The target is 6-carboxy-5,6,7,8-tetrahydropterin synthase from Dadabacteria bacterium.

Target sequence: MLKRKEQVLLTRVFRFSASHRLFIEGLSDEENLAIFDKCANPAGHGHDYSVEVGIRGEIDNETGMIINRVDFEKQAAPIIEELNYKWIDRDIPFFQKNISTVENIGEYLWQKFTEIIPGKLDHIRIWENPKSYFEYSEEKQDG

Starting minibinder sequence: MERFEIWVRDGDEDYYVMDVDGPLKEAMDAKFAVADYLRKVVDDPSDMSVNLYDITDGSEDWEYTIFADEENQ

Predicted complex (target, then binder):
Amino acid sequence: MLKRKEQVLLTRVFRFSASHRLFIEGLSDEENLAIFDKCANPAGHGHDYSVEVGIRGEIDNETGMIINRVDFEKQAAPIIEELNYKWIDRDIPFFQKNISTVENIGEYLWQKFTEIIPGKLDHIRIWENPKSYFEYSEEKQDG
Amino acid sequence: MERFEIWVRDGDEDYYVMDVDGPLKEAMDAKFAVADYLRKVVDDPSDMSVNLYDITDGSEDWEYTIFADEENQ
Repeated sequence: MLKRKEQVLLTRVFRFSASHRLFIEGLSDEENLAIFDKCANPAGHGHDYSVEVGIRGEIDNETGMIINRVDFEKQAAPIIEELNYKWIDRDIPFFQKNISTVENIGEYLWQKFTEIIPGKLDHIRIWENPKSYFEYSEEKQDG
Repeated sequence: MERFEIWVRDGDEDYYVMDVDGPLKEAMDAKFAVADYLRKVVDDPSDMSVNLYDITDGSEDWEYTIFADEENQ
């Protein structure tokens, strides 16, 4: 055996809490409630989000490492803290122009995490509640 | 001192295998040895993975996964 070329998937779960409202700008509150139901309530609603960040790569055969986890934690913290205890569609400039669906939050996080681990980001998986999640990955992005 | 747990997932079932007291390299070597064994003895490992959890600080926020159906030879 020369050396292992297997890809290893490293996952890290982050957690944050935030409020948001699903609405289309330019529509009335009644029109938005018809489209999004309770999610368009002008009072907003909150979630405790879990974000799984998947990182894929070959291991270093001497260290077992795929990435420097300490450096990754330091770079990831501000990405997560930008959303934590925020009203997403009010406080985050991107979401002032884009509906704060779990899909769009996933795409936003994909863009941010790709910058800090280029070429190694496998997926972003987001839970708004214990039962349902959305996954964003390179396959969806490519096509 | 780093501490790790190795588990095997088979579909929806999880099976504890062992603890490994660091460093990461030795835990990763043990993880691969488990994966190598499964690939040799299991007819269809497509729903199986070998998972290594870093439990040094008591959290389970970091996990390394090797899928058992991946060839390494």

All structures here are computed, and every statement about binding is inferred from them rather than measured.

Trial 1 makes the swap L24F in the starting design, and predicted binding is far weaker. Leu24, in the binder's first helix, rests against Gly64 and Met65 in a target loop. With phenylalanine there, the binder can no longer be placed reliably on the target. Because glycine has no side chain, the leucine probably lies close to the target backbone, where a larger, rigid ring may not fit. The starting design remains the current lead.

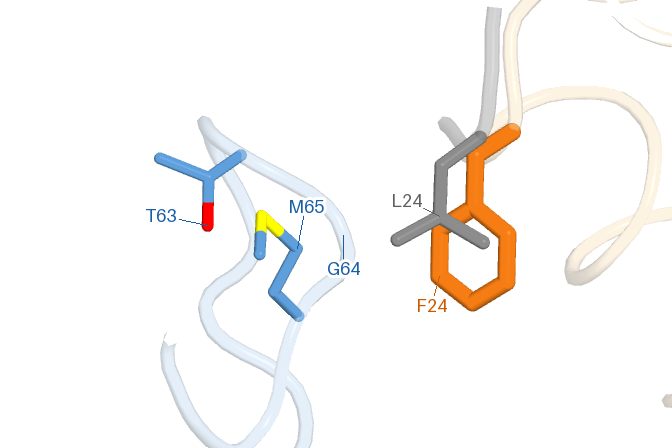
The L24F swap beside target Thr63, Gly64 and Met65, with the old side chain in gray, the new one in orange and target residues in blue. Only one of the repeated predictions is pictured each time, with dashes for its possible hydrogen bonds; only those that persist from model to model count as bonds in the text.

Trial 2, M28F/E63I, gives a much poorer predicted binder. In the current lead, Met28 of helix 1 contacts target Ile59 and Gly64, while Glu63 of strand 4 pairs its backbone with that of target Thr11. The variant has no dependable binding mode. A ring replacing the flexible methionine could crowd the target loop, or isoleucine could disturb the strand pairing, but the two effects cannot be separated.

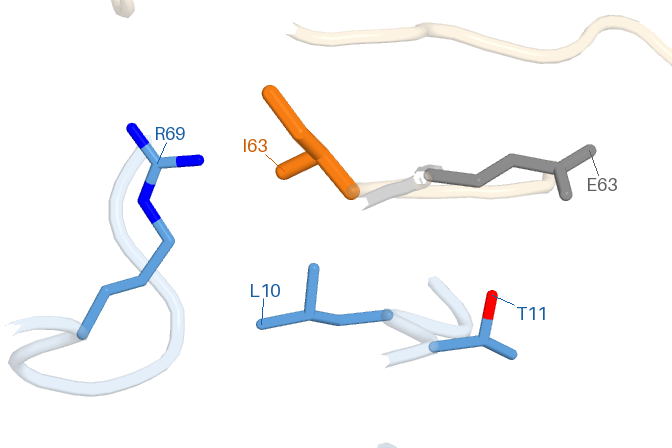
The E63I swap, overlaid on the earlier design's pose, with target Leu10, Thr11 and Arg69.

With L24Y in trial 3, predicted affinity is lower. The fit of binder Leu24 against target Gly64 and Met65 gives way to an uncertain complex. The setback is smaller than with phenylalanine, for reasons the contacts do not reveal, but both results suggest that an aromatic ring suits this loop poorly.

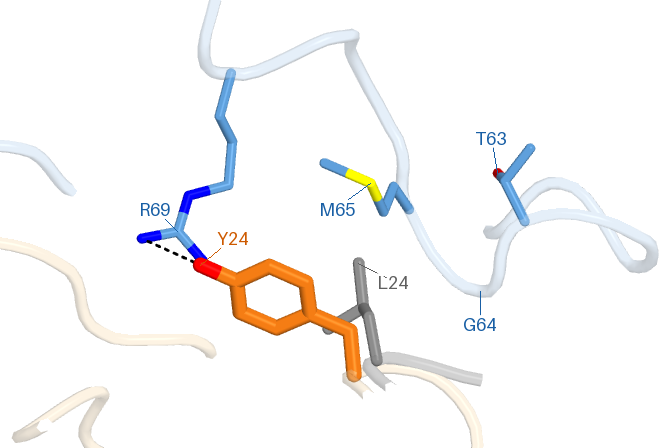
The L24Y swap with target Thr63, Gly64, Met65 and Arg69.

Trial 4 combines W7Y/E26T/Y37F, and predicted binding is weaker. None of the original residues, Trp7 in binder strand 1 or Glu26 and Tyr37 in helix 1, is in consistent contact with the target, yet the variant lacks a well-defined bound position. Lost side-chain contacts therefore offer no explanation. One or more swaps may instead affect the fold that holds the binding surface in place.

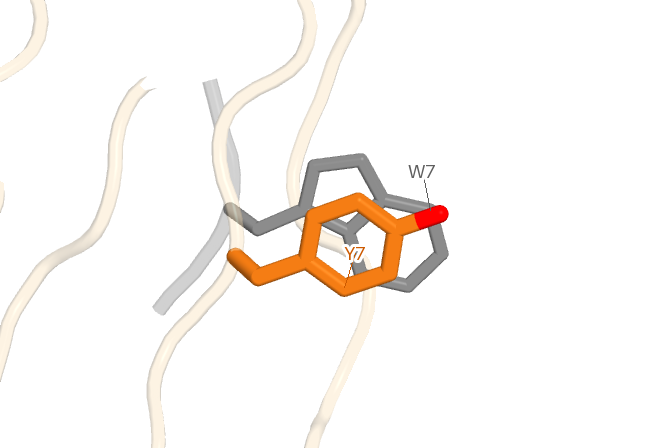
The W7Y swap, with no target residue near enough to be drawn.

In trial 5, F32Q/E70A/N72Y leaves predicted affinity far lower. Binder Phe32 extends from helix 1 to target Arg4, Glu6, Val8 and Ile59. In binder helix 2, Asn72 lies against target Glu6, and Glu70 only grazes target Glu6 and Gln7. No trustworthy arrangement emerges for the variant. Polar glutamine is plausibly a poor substitute for a ring that covers valine and isoleucine, although the helix 2 swaps may also contribute.

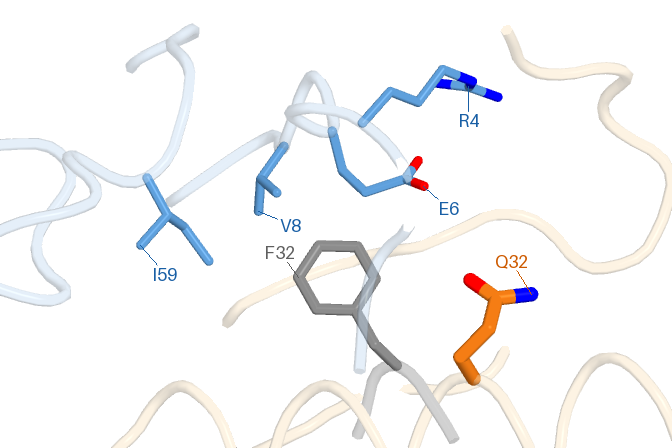
The F32Q swap among target Arg4, Glu6, Val8 and Ile59.

Trial 6 introduces E2K/L24I, and the result is a far poorer predicted binder. Glu2, in a loop at the binder's amino terminus, forms a salt bridge with target Arg69, so lysine would bring a like charge toward that arginine. Isoleucine keeps the size of binder Leu24 but branches nearer the backbone, presenting a different shape to target Gly64 and Met65. Either change could matter, and the variant's placement is too uncertain to decide between them.

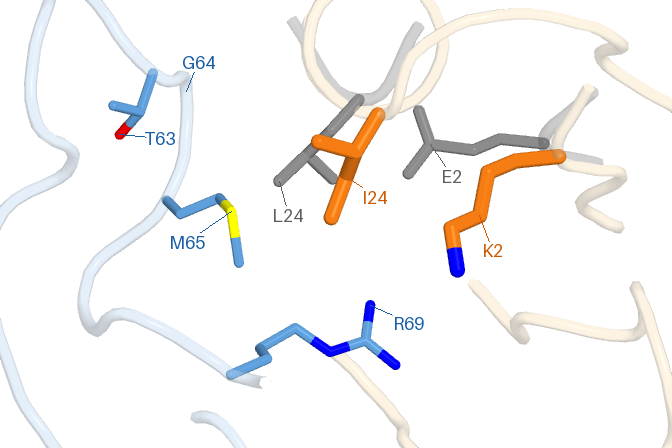
The L24I and E2K swaps with target Thr63, Gly64, Met65 and Arg69.

Trial 7 makes F4Y/D69N, and predicted affinity is higher. Phe4 in binder strand 1 has no persistent target contact, whereas Tyr4 just reaches target Arg69. Binder position 69, in helix 2, makes no regular contact as either aspartate or asparagine. The salt bridge between binder Glu2 and target Arg69 disappears, so it seems dispensable in this setting. The added hydroxyl or the removal of a negative charge may help, though the contacts explain little of the gain. Both swaps are carried forward in the current lead.

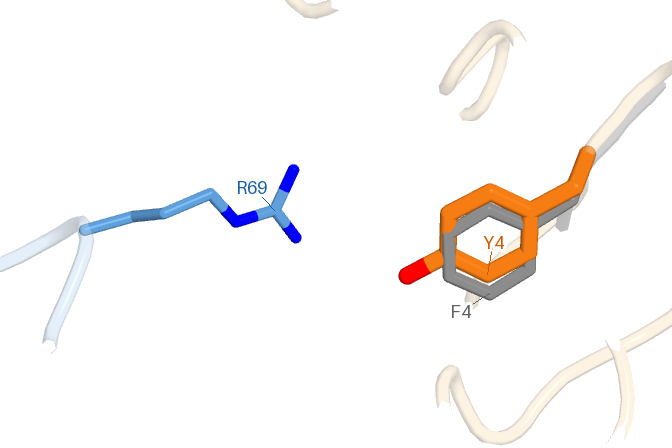
The F4Y swap beside target Arg69.

The pair Y4R/K31H in trial 8 leaves predicted binding about the same. Binder Tyr4 gives up its glancing contact with target Arg69, and Lys31 in binder helix 1 gives up an equally faint one with target Val8. Neither replacement engages the target consistently. These marginal contacts appear to count for little, which also cautions against crediting the previous gain to the tyrosine's touch on the arginine. The swaps are not kept.

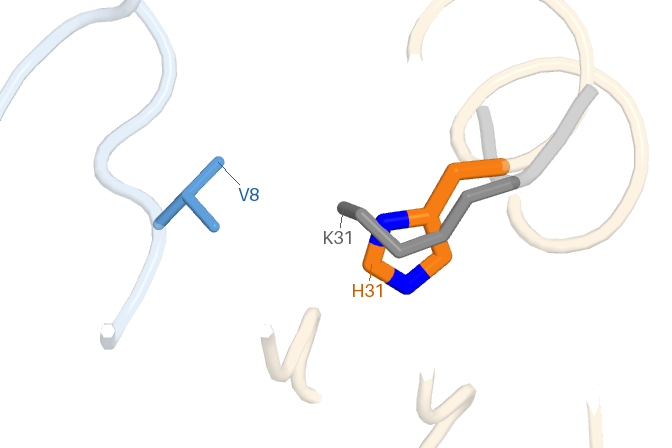
The K31H swap near target Val8.

Trial 9 tests Y64H/E70D, and predicted binding becomes much weaker. Tyr64 in binder strand 4 covers target Val8, Leu10 and Ile66 and hydrogen-bonds to target Arg69, while binder Glu70 merely brushes target Glu6 and Arg56. The variant does not settle into a credible complex. Histidine is smaller and more polar than tyrosine, so poorer coverage of this hydrophobic patch is the likelier cause, although that swap is not tested alone.

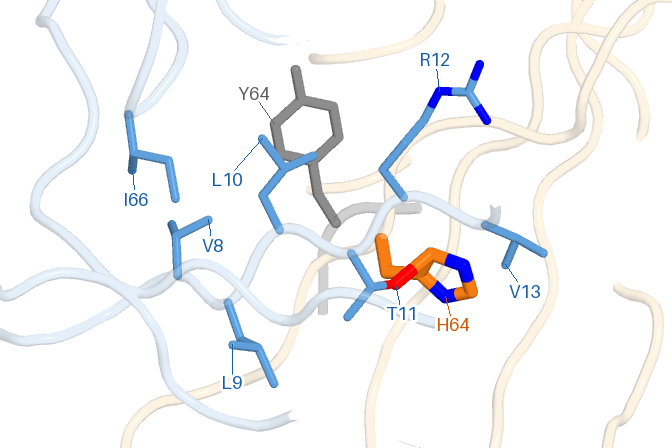
The Y64H swap with target residues Val8 through Val13 and Ile66.

For D61E/I66G/F67L, in trial 10, predicted affinity is much lower. Binder Asp61, in the loop before strand 4, forms salt bridges with target Arg12 and Arg15 and a backbone hydrogen bond with target Val13. Farther along the binder, Ile66 lightly touches target Glu6, Gln7 and Val8, and Phe67 skims target Arg56. The new residues' contacts cannot be assigned with confidence. Glutamate may carry the charge too far out for the arginine pair, glycine may loosen the strand, and leucine removes an aromatic surface, so the loss has several possible sources.

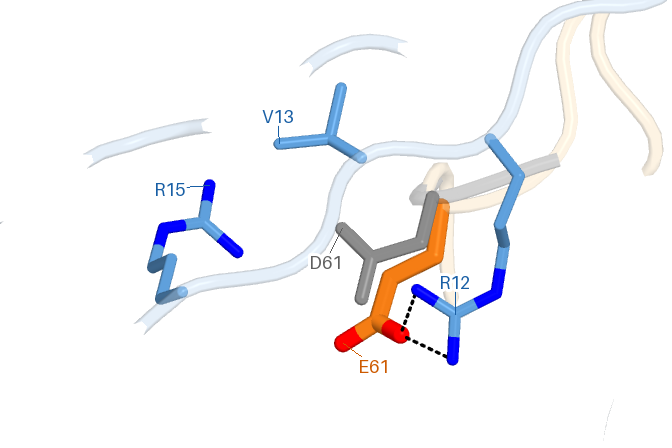
The D61E swap with target Arg12, Val13 and Arg15.

Trial 11, L24H, yields a far poorer predicted binder. Once again, replacing the leucine that meets target Gly64 and Met65 leaves the binder without a reliable position. Histidine, phenylalanine and tyrosine differ in polarity but share a flat ring, and each is unfavorable as a single swap. The simplest inference is that this site prefers the aliphatic shape of leucine.

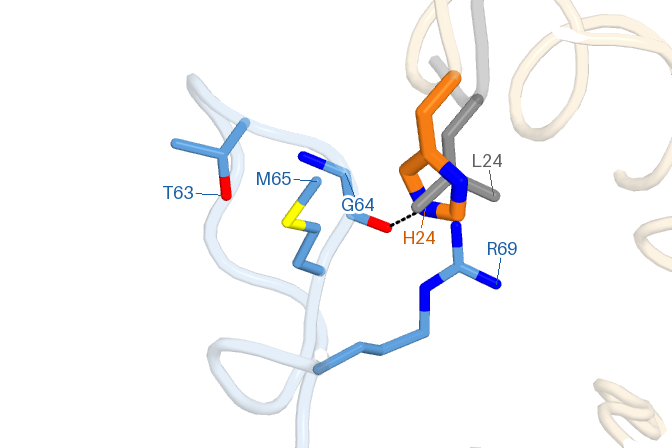
The L24H swap with target Thr63, Gly64, Met65 and Arg69.

In trial 12, F32M/E63G/E70Y makes predicted binding far weaker. The swaps remove the binder's ring from target Arg4, Glu6, Val8 and Ile59, put flexible glycine opposite target Thr11, and add bulk at a position on the fringe of target Glu6 and Arg56. The resulting complex is poorly defined. Methionine is hydrophobic but may not reproduce the broad face of phenylalanine, although this trial alone cannot single it out.

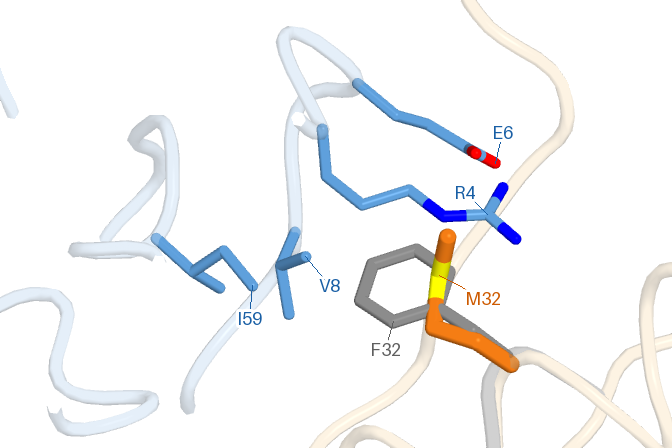
The F32M swap, overlaid on the earlier design's pose, with target Arg4, Glu6, Val8 and Ile59.

Trial 13 pairs E63G/E70K, and predicted affinity is essentially unchanged. Binder Gly63 retains the hydrogen bond to target Thr11, which needs only backbone atoms. Binder Lys70 loses the slight contacts of glutamate with target Glu6 and Arg56. Since the binder tolerates both glycine and a charge reversal here, suspicion in the previous trial shifts toward F32M, though E70Y is not excluded. The current lead stays as it is.

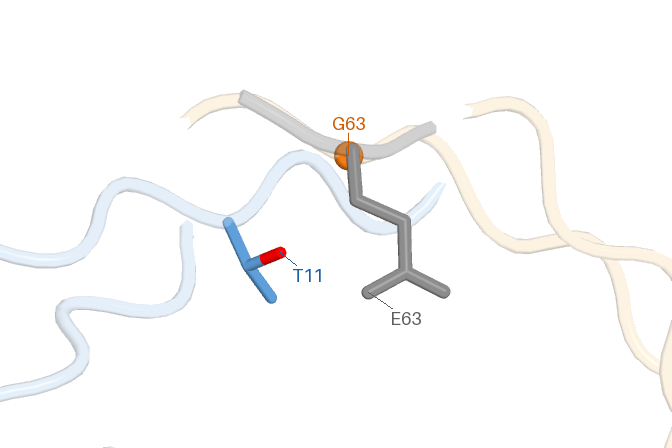
The E63G swap opposite target Thr11.

Trial 14 makes the single swap E63Y and produces a better predicted binder. Tyr63 keeps the backbone hydrogen bond to target Thr11 and now also packs against that residue. Nearby, binder Asp61 trades packing against target Arg12 for packing against Val13. The ring probably helps by adding side-chain contact across the paired strands, and removing a negative charge in the neighborhood of target Glu52 may also be favorable. This variant becomes the current lead.

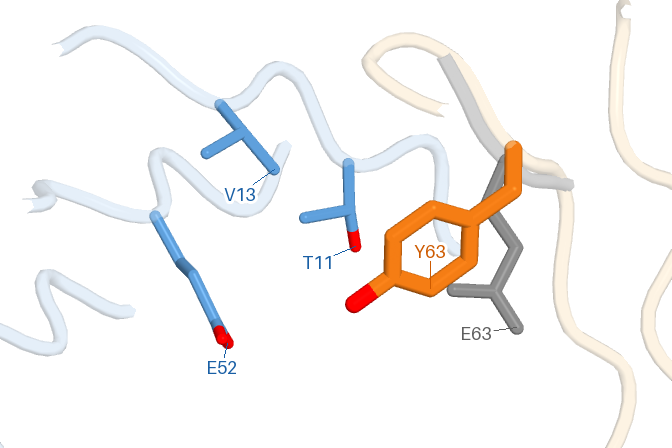
The E63Y swap with target Thr11, Val13 and Glu52.

With K31L/P45V/A68L in trial 15, predicted binding is stronger. None of the new binder residues, Leu31 in helix 1, Val45 in a loop or Leu68 in helix 2, holds a lasting contact with the target, and the faint touch of Lys31 on target Val8 is gone. Elsewhere, binder Met28 gains packing against target Gly64, binder Arg39 no longer sits near the like-charged target Arg4, and binder Ile66 loses packing against target Glu6. The swaps may act indirectly by adjusting how helix 1 is seated, but none can be credited individually. All three pass into the current lead.

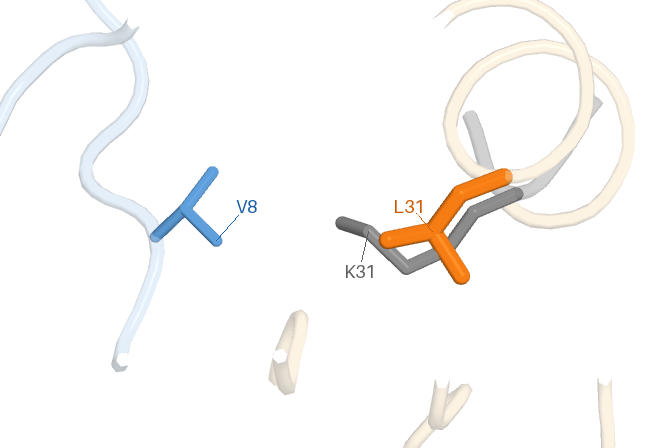
The K31L swap near target Val8.

Trial 16 introduces Y63V, and predicted affinity is far lower. Binder Tyr63 both hydrogen-bonds to and lies against target Thr11, whereas the valine variant has no convincing bound arrangement. Loss of the ring seems an incomplete explanation, because glutamate and glycine both support the strand pairing in earlier designs. Valine branches at its beta carbon, as does the isoleucine of trial 2. Such residues usually favor strands, but at this position the branch may interfere with the close approach of the target.

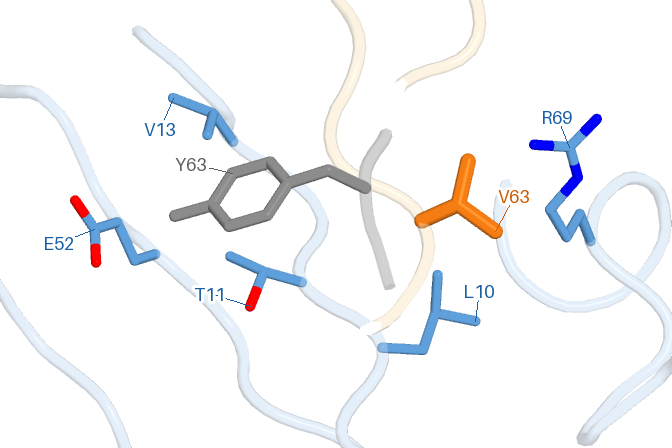
The Y63V swap, overlaid on the earlier design's pose, with target Leu10, Thr11, Val13, Glu52 and Arg69.

After I66V in trial 17, predicted binding is comparable to that of the current lead. Both side chains, in binder strand 4, make only slight contact with target Glu6 and Val8, so the missing carbon probably buries little target surface. Binder Arg39 again comes close to target Arg4 without an evident cost, which suggests that relief of this repulsion is not the main reason for the gain in trial 15. Ile66 is retained.

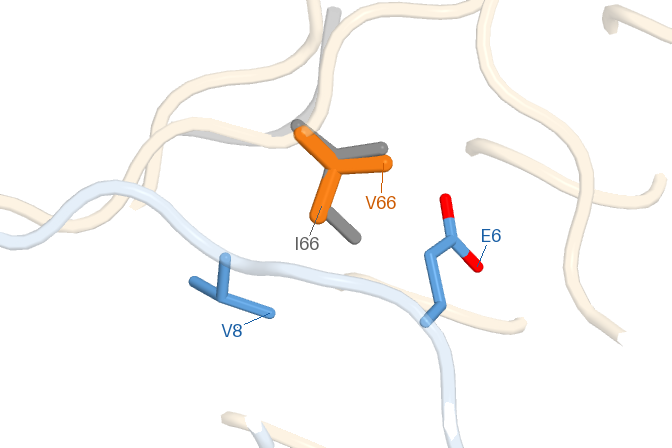
The I66V swap beside target Glu6 and Val8.

Trial 18, D54A/W62Q, gives a poorer predicted binder. Alanine removes the salt bridge from Asp54, in binder strand 3, to target Arg69. Trp62 in binder strand 4 spans target Leu10, Arg12, Arg69, Phe72 and Glu73, bridging a strand and a helix, while glutamine reaches only Leu10. Binder Asp61 also loses its salt bridge with target Arg12, and new packing of binder Asn72 against target Glu6 does not compensate. Reduced burial and lost charge pairing both plausibly contribute, and neither swap is adopted.

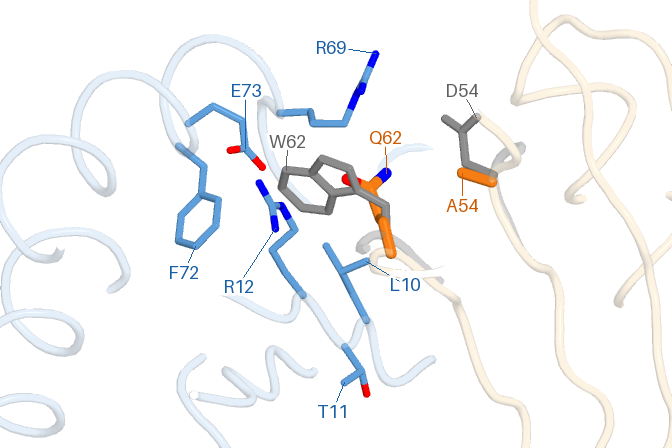
The W62Q and D54A swaps with target Leu10, Thr11, Arg12, Arg69, Phe72 and Glu73.

Trial 19 makes T65Q, with no appreciable change in predicted affinity. In binder strand 4, glutamine forms the same backbone hydrogen bond with target Leu9 as threonine does. This position appears to contribute mainly through its main chain, so exchanging these polar side chains has little effect. The current lead keeps Thr65.

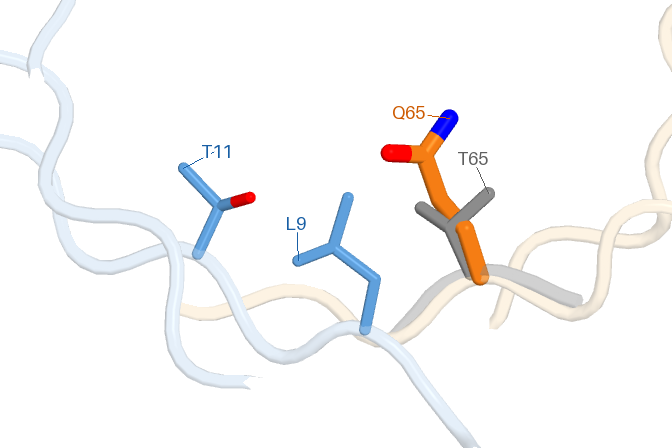
The T65Q swap with target Leu9 and Thr11.

The best design overall is that of trial 15, which carries F4Y/K31L/P45V/E63Y/A68L/D69N. Its predicted affinity is far higher than that of the starting design, and its interface is modelled with confidence.

Final sequence: MERYEIWVRDGDEDYYVMDVDGPLKEAMDALFAVADYLRKVVDDVSDMSVNLYDITDGSEDWYYTIFLNEENQ

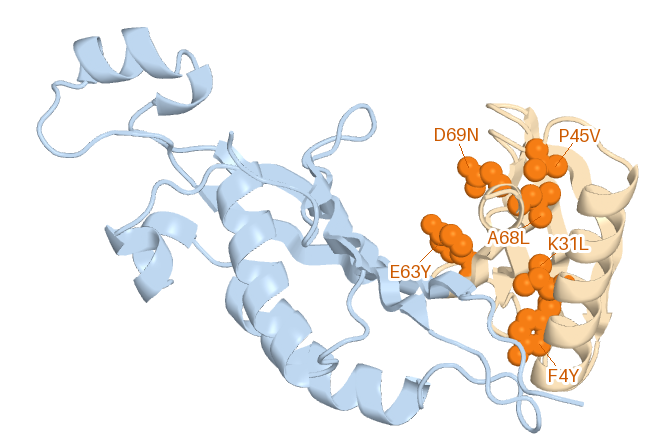
The whole final complex, with the target in pale blue, the binder in pale orange and side chains that differ from the start as orange spheres.

For this target, the predictions favor a binder strand whose backbone pairs with target Leu9 and Thr11, extended by a bond from the preceding loop to target Val13, and whose aromatic side chains cover the adjacent surface. Binder Trp62 reaches from target Leu10 and Arg12 to the helix bearing Phe72, and binder Tyr64 covers target Val8, Leu10 and Ile66. Between them, Tyr63 against target Thr11 is the only gain traced to a single swap. Acidic binder residues complement the surrounding target arginines, with Asp61 meeting Arg12 and Arg15, and Asp54 meeting Arg69. Binder Glu70 also pairs with target Arg56 in the final design, although an earlier variant tolerates lysine there.

Along binder helix 1, the predictions favor leucine at position 24 against target Gly64 and Met65, and they are consistent with keeping Met28 and Phe32 around target Ile59. Polar contacts complete this face, with binder Lys25 bonding to the backbone of target Asn61, and binder Asp36 and Arg39 pairing with target Arg4 and Glu6, though no trial varies them.

The clearest things to avoid in the binder are rings at position 24 and valine, perhaps any beta-branched residue, at position 63. Combined swaps also argue, less directly, against smaller or more polar residues at positions 32, 62 and 64. Positions 65 and 66 accept modest changes, and positions with little or no target contact deserve attention, since swaps there can make predicted binding either stronger or weaker.